Side-chain swaps in an antibody Fv against an actinomycete VOC family protein

The starting design was an antibody Fv modelled against a VOC family protein from Actinomycetes, or possibly one domain of it.

Target: MSLDAKMITVDCAEPRKLAAWWAEVLDTEIAQDFGGEFVIVGAQPLVLGFQHVPEPRQVKNRVHVDFHTEDRPTEVDRLVELGASVVGEHSAGPLTWTVLRDPEGNEFCVAG

Starting design: VH: EVKLLESGGGLVKPGGSLKLSCTASGITSSKYLASWVRQIPEKRLEWVASILNNGNPFYPDSVAGRFTISRDNVRNILYLQMSSLRSEDTALYYCARGSNFDYWGQGTLVTVSS VL: DIVMTQAAFSNPVTLGTSASISCRSTKSLLFRNVADVLYWYLQKPGQSPQLLIYQGSNRYSGVPNRFSSSGSGTDFTLRISRVEAEDVGVYYCAQNLIFSSTFGGGTKLEIK

Predicted structure:
């Protein structure tokens, strides 16, 4: 095996703020902080990295993280209460998922 | 004042198991990450495991599947369950706290020998 | 895998003079163009290790300013100005990320 995935990195305007939000969402913590310019959240199976970039997000993400949960409607309500916004809900056969945006507008999905 | 105290070391035969404990006092909430680092008799230091406050663990490939780190946040106790022990696991095992390995205990000696 | 290489002994030094300890890594430690993930620890005789320098050149709280680290990428030097008797011990360099940490073999500081 020649590649071993370790981290998903999100470019963002405010790494400490976004990392803290995701740490709360995922019931985890900031694992390492490099002067606020790069912040690592201790998620599993991959850690999340948050990297400062000067450019604002201007287009939809081409990659996003998909989460699974046992009670999607309840989890979506919790995420909205924490500051996420709902983009839409979709179905394909038995699968149902909700697309959301984090506080910096990055899209992600919750299925279950 | 942060104080870390390891226990549970001893002599064990190859293939055996041992569970180490580390008690902590004086820890502030800002030092959530807890780790085991061992010192091999040739004075080498080797990271063995880390665990976040929520229980998410991290291991090097060298010990994955043989060692299990866990924690009891109510009692402030860190554990290391070791199994399938080998002579190469002989070392002084330190408990450490903080993402920079900010605080260290005094270590507990594990000897794996026939 | 990253290998951290140190000589086992420094050149012996006279009290009050400067000492230098070298560390080399097989791969660049410059993380995301933000910081070197380089650390220095001191283990005094009969004691456990103690943190001196974190994330490149940052002195840990309580460490005297006569300790400094320089270098970037793969080659690093710990400098100790005005060496004191209490500085005797073994100095370890390390790279440290949540999913990977490796230590050098240690360099023993000797006084003439």
């Amino acid at each position: 095996m020649s590649l071993d995935a370790k981290m998903i990195t999100v470019d963002c305007a405010e790494p400490r703020k976004l990392a803290a939000w995701w740490a709360e969402v995922l019931d985890t913590e900031i694992a390492q902080d490099f002067g606020g310019e790069f912040v690592i959240v201790g998620a599993q199976p991959l850690v999340l990295g948050f990297q400062h970039v000067p450019e604002p997000r201007q287009v939809k993400n081409r990659v996003h993280v998909d989460f699974h949960t046992e009670d999607r409607p309840t989890e979506v309500d919790r995420l909205v209460e924490l500051g996420a916004s709902v983009v839409g809900e979709h179905s394909a056969g038995p699968l149902t998922w909700t697309v959301l945006r984090d506080p910096e507008g990055n899209e992600f999905c919750v299925a279950g | 004042e942060v104080k870390l105290l390891e226990s549970g070391g001893g002599l064990v035969k190859p293939g055996g198991s041992l569970k180490l404990s580390c008690t902590a006092s004086g820890i502030t909430s800002s030092k959530y990450l807890a780790s085991w680092v061992r010192q091999i008799p040739e004075k080498r230091l080797e990271w063995v495991a880390s665990i976040l406050n929520n229980g998410n663990p991290f291991y090097p490939d060298s010990v994955a599947g043989r060692f299990t780190i866990s924690r009891d946040n109510v009692r402030n106790i860190l554990y290391l369950q070791m199994s399938s022990l080998r002579s190469e696991d002989t070392a002084l095992y330190y408990c450490a706290r903080g993402s920079n390995f900010d605080y260290w205990g005094q270590g507990t000696l594990v000897t794996v020998s026939s | 895998d990253i290998v951290m290489t140190q000589a086992a002994f420094s050149n012996p030094v006279t009290l009050g003079t400067s000492a230098s300890i070298s560390c080399r890594s097989t791969k660049s430690l410059l993380f995301r163009n933000v910081a070197d993930v380089l650390y220095w620890y001191l283990q005094k005789p009969g004691q456990s290790p103690q943190l001196l320098i974190y994330q490149g050149s940052n002195r840990y709280s309580g460490v005297p300013n006569r300790f400094s680290s320089s270098g970037s990428g793969t080659d690093f030097t710990l400098r100790i100005s005005r060496v004191e008797a209490e500085d005797v011990g073994v100095y370890y360099c390390a790279q440290n990320l949540i999913f990977s940490s490796t230590f050098g073999g240690g360099t023993k500081l000797e006084i003439k």

Binder residues are marked HC (heavy chain) or LC (light chain) and numbered sequentially along each chain. Unmarked residues belong to the target. CDR-H2 lay across Asp27 to Glu29, Gly42, Gln44 and Val47. The light-chain loops gathered around Phe34 and Phe38, with CDR-L3 reaching Gln32, Lys6 and Met7. All structures and outcomes here came from computation, with no experiment behind them. Each candidate was built on the baseline, the best design up to that point, and compared with it.

1. The first swap was LC Asn96 to Leu, at a CDR-L3 position whose backbone hydrogen-bonded to Gln32. It came out ahead in the prediction and became the baseline. The backbone bond survived, and the leucine gained no target contact. Elsewhere LC Ala35 reached Phe34 and HC Asn53 settled against Thr28, so the benefit may have been indirect.

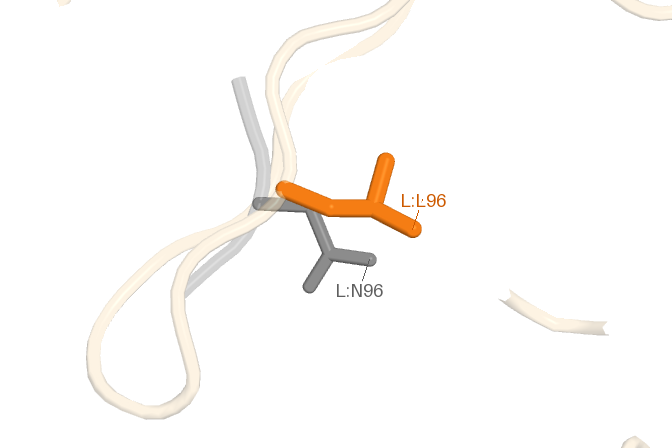
LC Asn96 to Leu, with no target residue near enough to draw; close-ups show the old side chain in gray, the new in orange and target residues in blue. In every panel, a dashed line is a polar contact in that particular model; the text counts only contacts that most of the models share.

2. LC Val34 to Ala was paired with LC Ile98 to Val. The former had touched Glu37, while the latter lay against Ala31 and bonded to Gln32 through its backbone. This candidate fell behind in the prediction. Both smaller residues kept those contacts, though LC Phe99 left Lys6 and HC Asn53 eased off Thr28. The contacts offered no clear explanation.

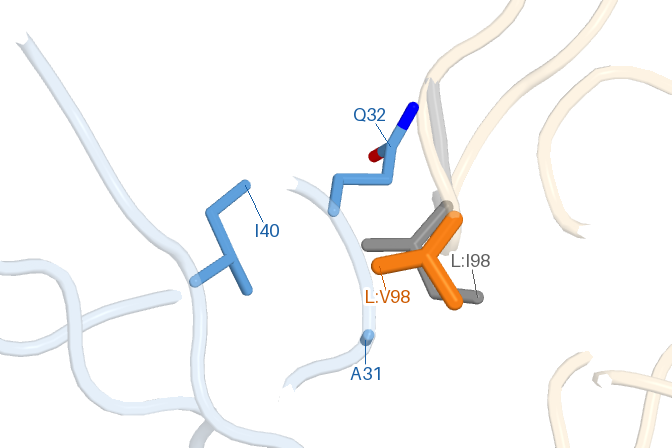
LC Ile98 to Val, with Ala31, Gln32 and Ile40.

3. This candidate combined HC Tyr32 to Arg, LC Arg32 to Met and LC Gln55 to Arg. HC Tyr32 had only grazed Glu29. LC Arg32 had hydrogen-bonded to Thr9 and leaned on Phe38, and LC Gln55 had bonded to the Asp33 backbone beside Phe34. The prediction put it far behind. Both light-chain replacements still touched the target but without those hydrogen bonds, a plausible cost.

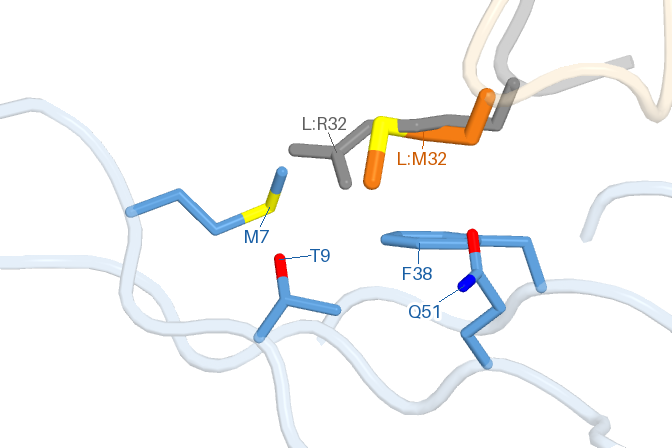
LC Arg32 to Met, with Met7, Thr9, Phe38 and Gln51.

4. HC Leu33 to Lys and HC Asn56 to Arg came with the reversal LC Leu96 to Asn. The old residues had, respectively, brushed Glu29, bonded to the Ala43 backbone alongside Gln44, and made the backbone bond to Gln32. The candidate trailed by a wide margin. The arginine added a bond to the Pro45 backbone, but HC Leu52 lost Ala31 and HC Phe58 lost Val47. Weaker nonpolar contact and the undoing of the first swap probably both counted.

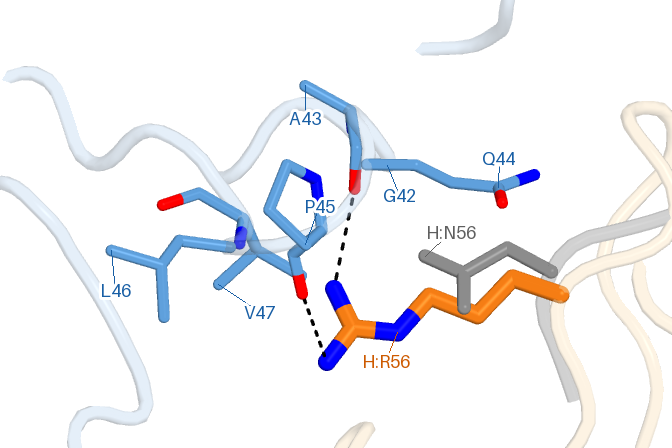
HC Asn56 to Arg, with the stretch from Gly42 to Val47.

5. Next came LC Ala35 to Glu, LC Gln55 to Arg and LC Ile98 to Leu. The first two positions had flanked Phe34, with the glutamine also bonded to Asp33, and the third had met Ala31 and Gln32. The result was far behind the baseline. The glutamate found the Gly35 backbone and the leucine preserved the old contacts, but the arginine held neither Phe34 nor the Asp33 bond, making it the likeliest culprit.

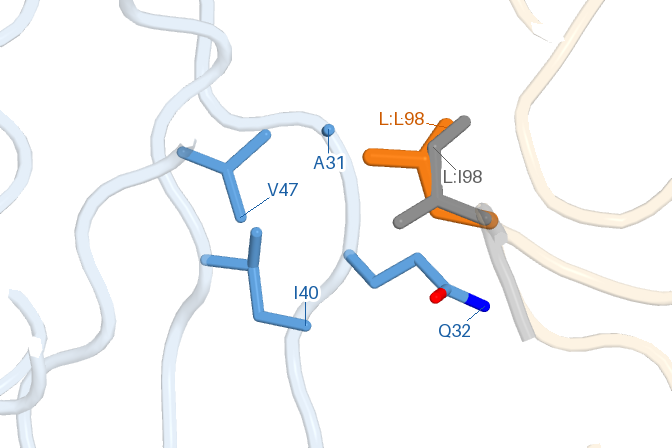
LC Ile98 to Leu, with Ala31, Gln32, Ile40 and Val47.

6. The swaps were LC Arg32 to Tyr, LC Leu96 to Phe and LC Phe99 to Thr. These positions had engaged Thr9 and Phe38, Gln32, and Lys6 and Val47, respectively. Together they came out behind. The tyrosine kept the arginine's contacts and added Gln51, and the Gln32 backbone bond held. The threonine no longer reached Lys6, so losing the large ring may have outweighed the gain.

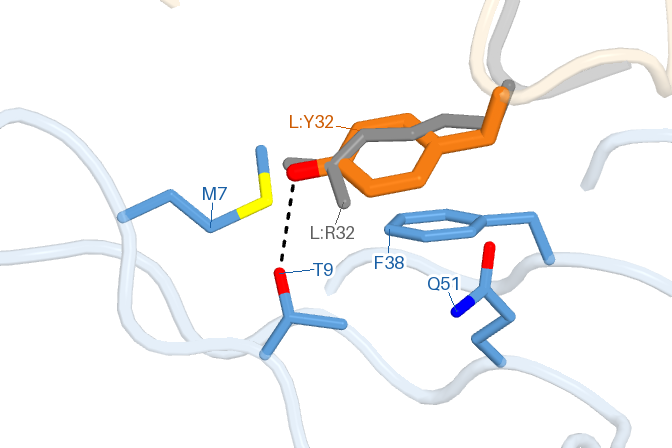
LC Arg32 to Tyr, with Met7, Thr9, Phe38 and Gln51.

7. CDR-H2 took HC Asn53 to Phe and HC Asn56 to Leu. The first asparagine had hydrogen-bonded to Thr28 and Glu29, the second to the Ala43 backbone beside Gln44. The pair moved ahead in the prediction and was carried forward. The phenylalanine covered Asp27 and Thr28 while keeping the backbone bond to Glu29, and the leucine spread over Gly42, Gln44, Pro45 and Leu46. HC Lys31 also gained a salt bridge to Asp27. Broad surface coverage seemed to be worth more here than the asparagines' side-chain bonds, for which water competes.

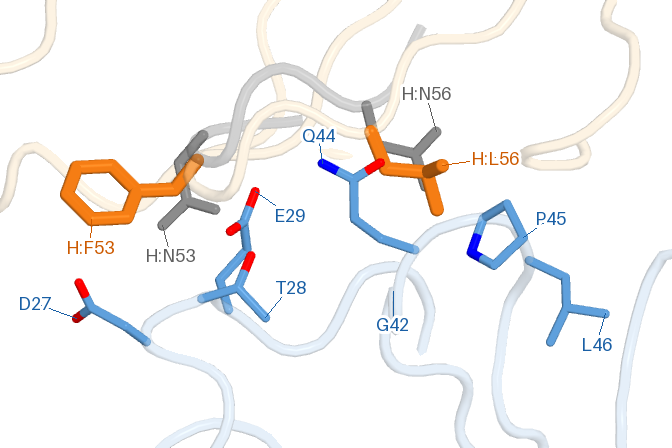
HC Asn53 to Phe and HC Asn56 to Leu, with Asp27 to Glu29, Gly42 and Gln44 to Leu46.

8. HC Leu56 to Ala was joined by LC Ile98 to Leu and LC Phe99 to Arg. HC Leu56 had covered Gly42 and Gln44 to Leu46, LC Ile98 had met Gln32 and Ile40, and LC Phe99 had rested on Lys6 and Val47. This candidate dropped far behind. The alanine retained only Gln44, the new leucine traded Ile40 for Ala31, and the arginine left Val47 while placing positive charge beside Lys6. Lost coverage and repulsion probably added up.

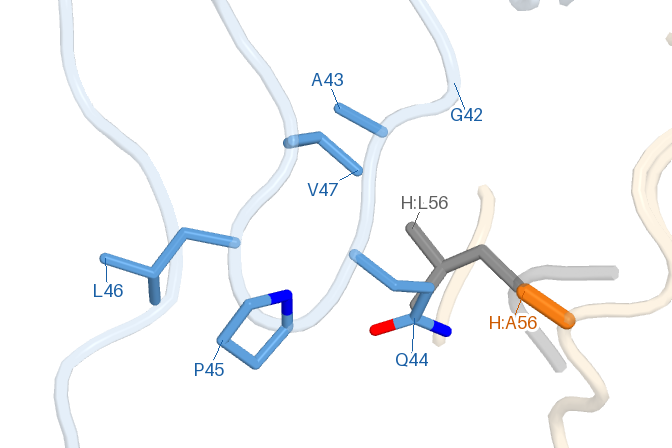
HC Leu56 to Ala, with the stretch from Gly42 to Val47.

9. This candidate carried HC Leu33 to Thr, HC Pro57 to Lys and HC Phe58 to Trp. The leucine's backbone had bonded to Glu29, the proline had no lasting contact, and the phenylalanine had sat on Val47. The prediction placed it ahead, and all three swaps entered the baseline. The threonine added a side-chain hydrogen bond to Glu29, the tryptophan stayed on Val47, and the lysine had no stable partner. A hydroxyl suits a carboxylate, but no swap could be credited alone.

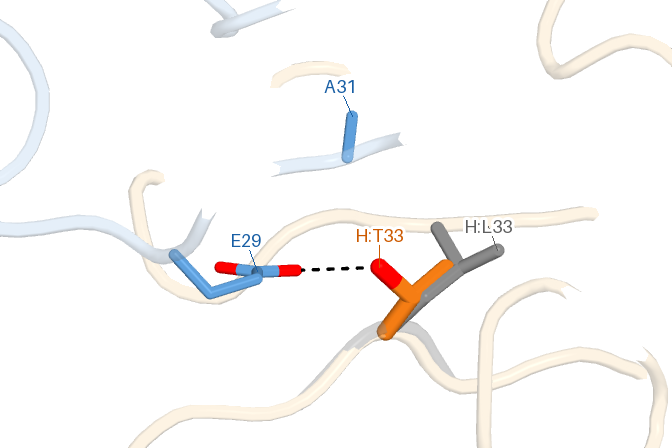
HC Leu33 to Thr, with Glu29 and Ala31.

10. HC Leu52 to Phe was tested alone, where the leucine had nestled against Glu29 and Ala31. It came out far behind. The ring reached Gly42 and Val47 as well, but HC Asn54 lost its backbone bond to Thr28 and HC Leu56 lost Gly42. The added bulk apparently displaced its neighbours in the loop.

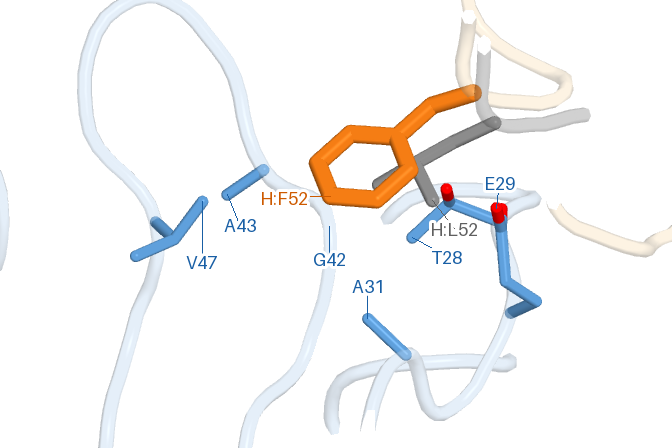
HC Leu52 to Phe, with Thr28, Glu29, Ala31, Gly42 and Val47.

11. HC Lys31 to Thr accompanied HC Ser99 to Phe. The lysine had formed the Asp27 salt bridge and touched Thr28, while the serine, in CDR-H3, had skimmed Ala31 and Gln32. The baseline stayed far ahead. The new ring met Gln32, but the threonine disengaged and HC Phe53 left Asp27 and Thr28. Loosening that patch probably cost more than the ring supplied.

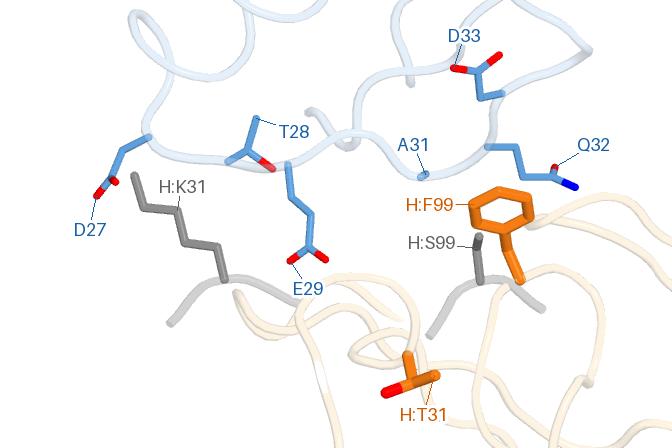
HC Lys31 to Thr and HC Ser99 to Phe, with Asp27 to Glu29 and Ala31 to Asp33.

12. The sole swap, HC Phe53 to Gly, removed the ring that had covered Asp27 and Thr28. The prediction left it far behind. The backbone bond to Glu29 persisted, but HC Lys31 lost its salt bridge too. The ring likely both buried surface and steadied the neighbouring charge pair.

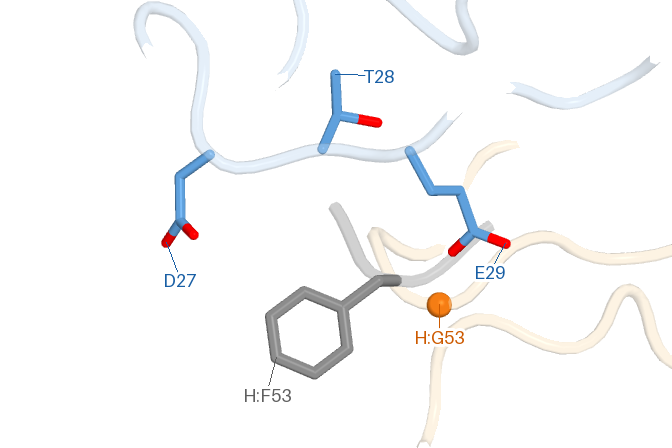
HC Phe53 to Gly, with Asp27, Thr28 and Glu29.

13. HC Tyr32 to Lys, HC Thr33 to Glu and LC Phe31 to Glu went in together. The tyrosine had grazed Glu29, the threonine had bonded to it, and the phenylalanine had lain against Phe34 and Phe38. The candidate finished far behind. HC Glu33 made no bond to Glu29, and LC Glu31 gave up Phe38. Carboxylates were plausibly poor partners for both an acidic residue and an aromatic patch.

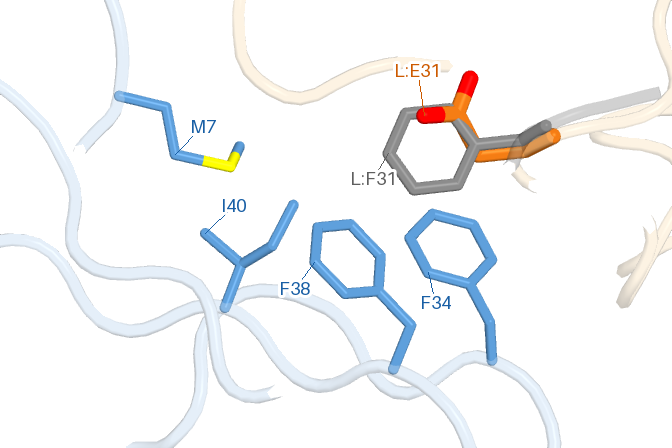
LC Phe31 to Glu, with Met7, Phe34, Phe38 and Ile40.

14. The swaps were HC Lys31 to Glu, HC Asn54 to Val and LC Gln55 to Glu. The lysine had paired with Asp27, the asparagine had bonded to Thr28, Gly42 and Gln44, and the glutamine to the Asp33 backbone. This set landed far behind in the prediction. All those bonds disappeared, although the valine gained a backbone bond to Glu29. Each swap removed a side-chain hydrogen-bond donor, and the glutamates probably clashed in charge with nearby aspartates.

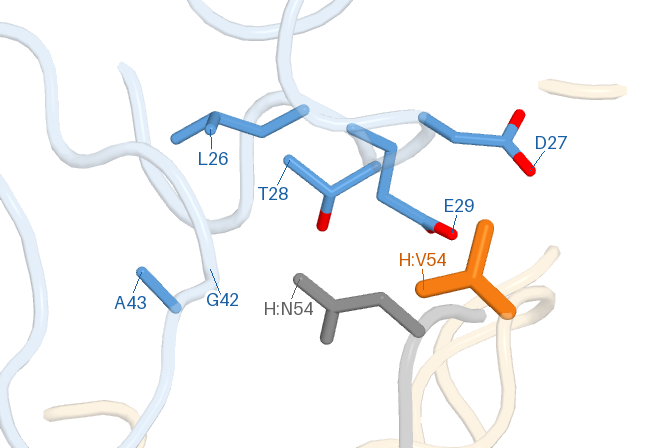
HC Asn54 to Val, with Leu26 to Glu29, Gly42 and Ala43.

15. LC Phe31 to Val was combined with LC Leu97 to Arg. Both old residues had touched Phe34, and the phenylalanine also Phe38. The pair came out well behind, by a large margin. The valine kept only Phe38 and the arginine merely brushed Gln32, suggesting that Phe34 needed its hydrophobic cover.

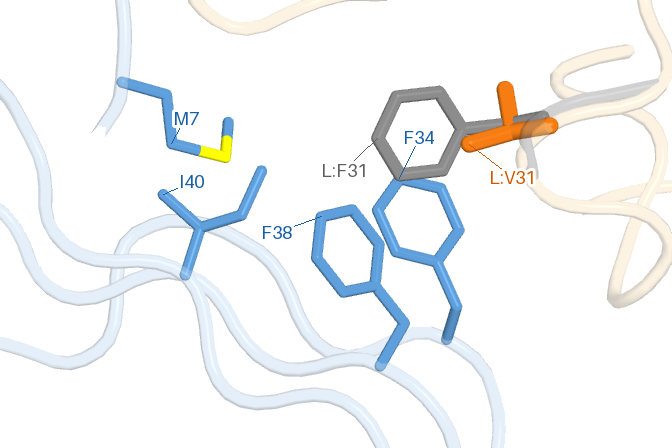
LC Phe31 to Val, with Met7, Phe34, Phe38 and Ile40.

16. HC Thr33 to Ser, HC Lys57 to Pro and HC Asp102 to Glu were made together. Only the threonine had held a lasting contact, with Glu29. Far behind in the prediction, this candidate left the baseline unchanged. The proline's backbone bonded to Gln44 and the glutamate stayed clear of the target, but the serine let go of Glu29 and the Asp27 salt bridge vanished. A hydroxyl alone seemed insufficient, perhaps because threonine's branching helped orient it.

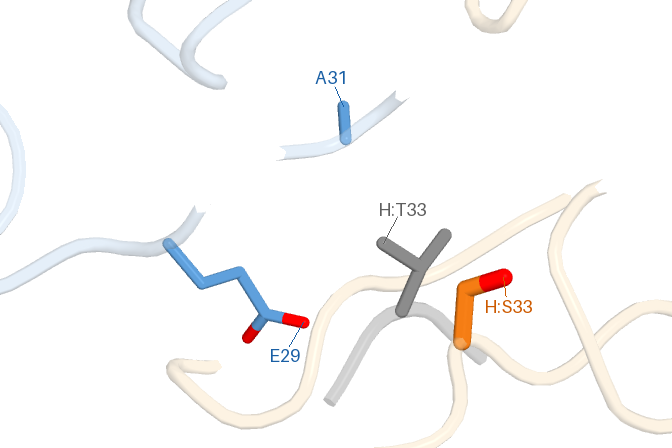
HC Thr33 to Ser, with Glu29 and Ala31.

The best design overall was candidate 9, which came out far ahead of the start and had a confidently predicted interface. It carried LC Leu96, HC Thr33, HC Phe53, HC Leu56, HC Lys57 and HC Trp58.

Final design: VH: EVKLLESGGGLVKPGGSLKLSCTASGITSSKYTASWVRQIPEKRLEWVASILFNGLKWYPDSVAGRFTISRDNVRNILYLQMSSLRSEDTALYYCARGSNFDYWGQGTLVTVSS VL: DIVMTQAAFSNPVTLGTSASISCRSTKSLLFRNVADVLYWYLQKPGQSPQLLIYQGSNRYSGVPNRFSSSGSGTDFTLRISRVEAEDVGVYYCAQLLIFSSTFGGGTKLEIK

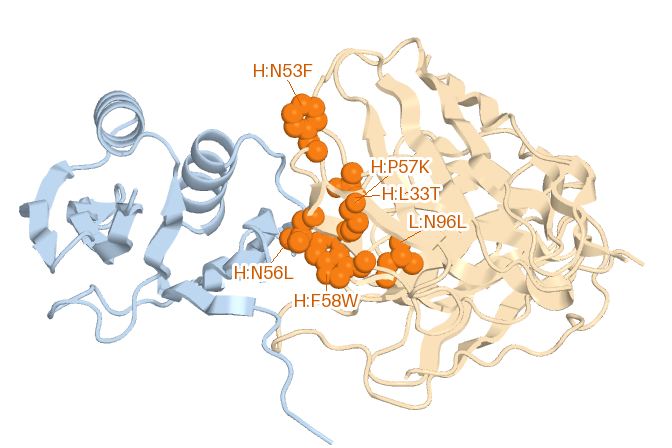
The whole final complex, with the target in pale blue, the binder in pale orange and side chains that differ from the start as orange spheres.

Along Asp27 to Glu29, the predictions favored a positive charge at HC 31, threonine at HC 33, an aromatic ring at HC 53 and the hydrogen-bonding asparagine at HC 54. From Gly42 to Val47 they favored leucine at HC 56 and an aromatic at HC 58, with leucine rather than a bulkier ring at HC 52. On the light chain they favored hydrophobic cover for Phe34 and Phe38 from LC Phe31 and LC Leu97, hydrogen-bond donors at LC 32 and LC 55, leucine at LC 96, and phenylalanine at LC 99 against Lys6 and Val47.

They disfavored acidic residues facing Asp27, Glu29 or Asp33, positive charge beside Lys6, charged replacements in the aromatic patch, and trimming the side chains that covered these surfaces. Only the preferences at HC 52, HC 53 and LC 96 rested on single swaps; the rest were inferred from combinations.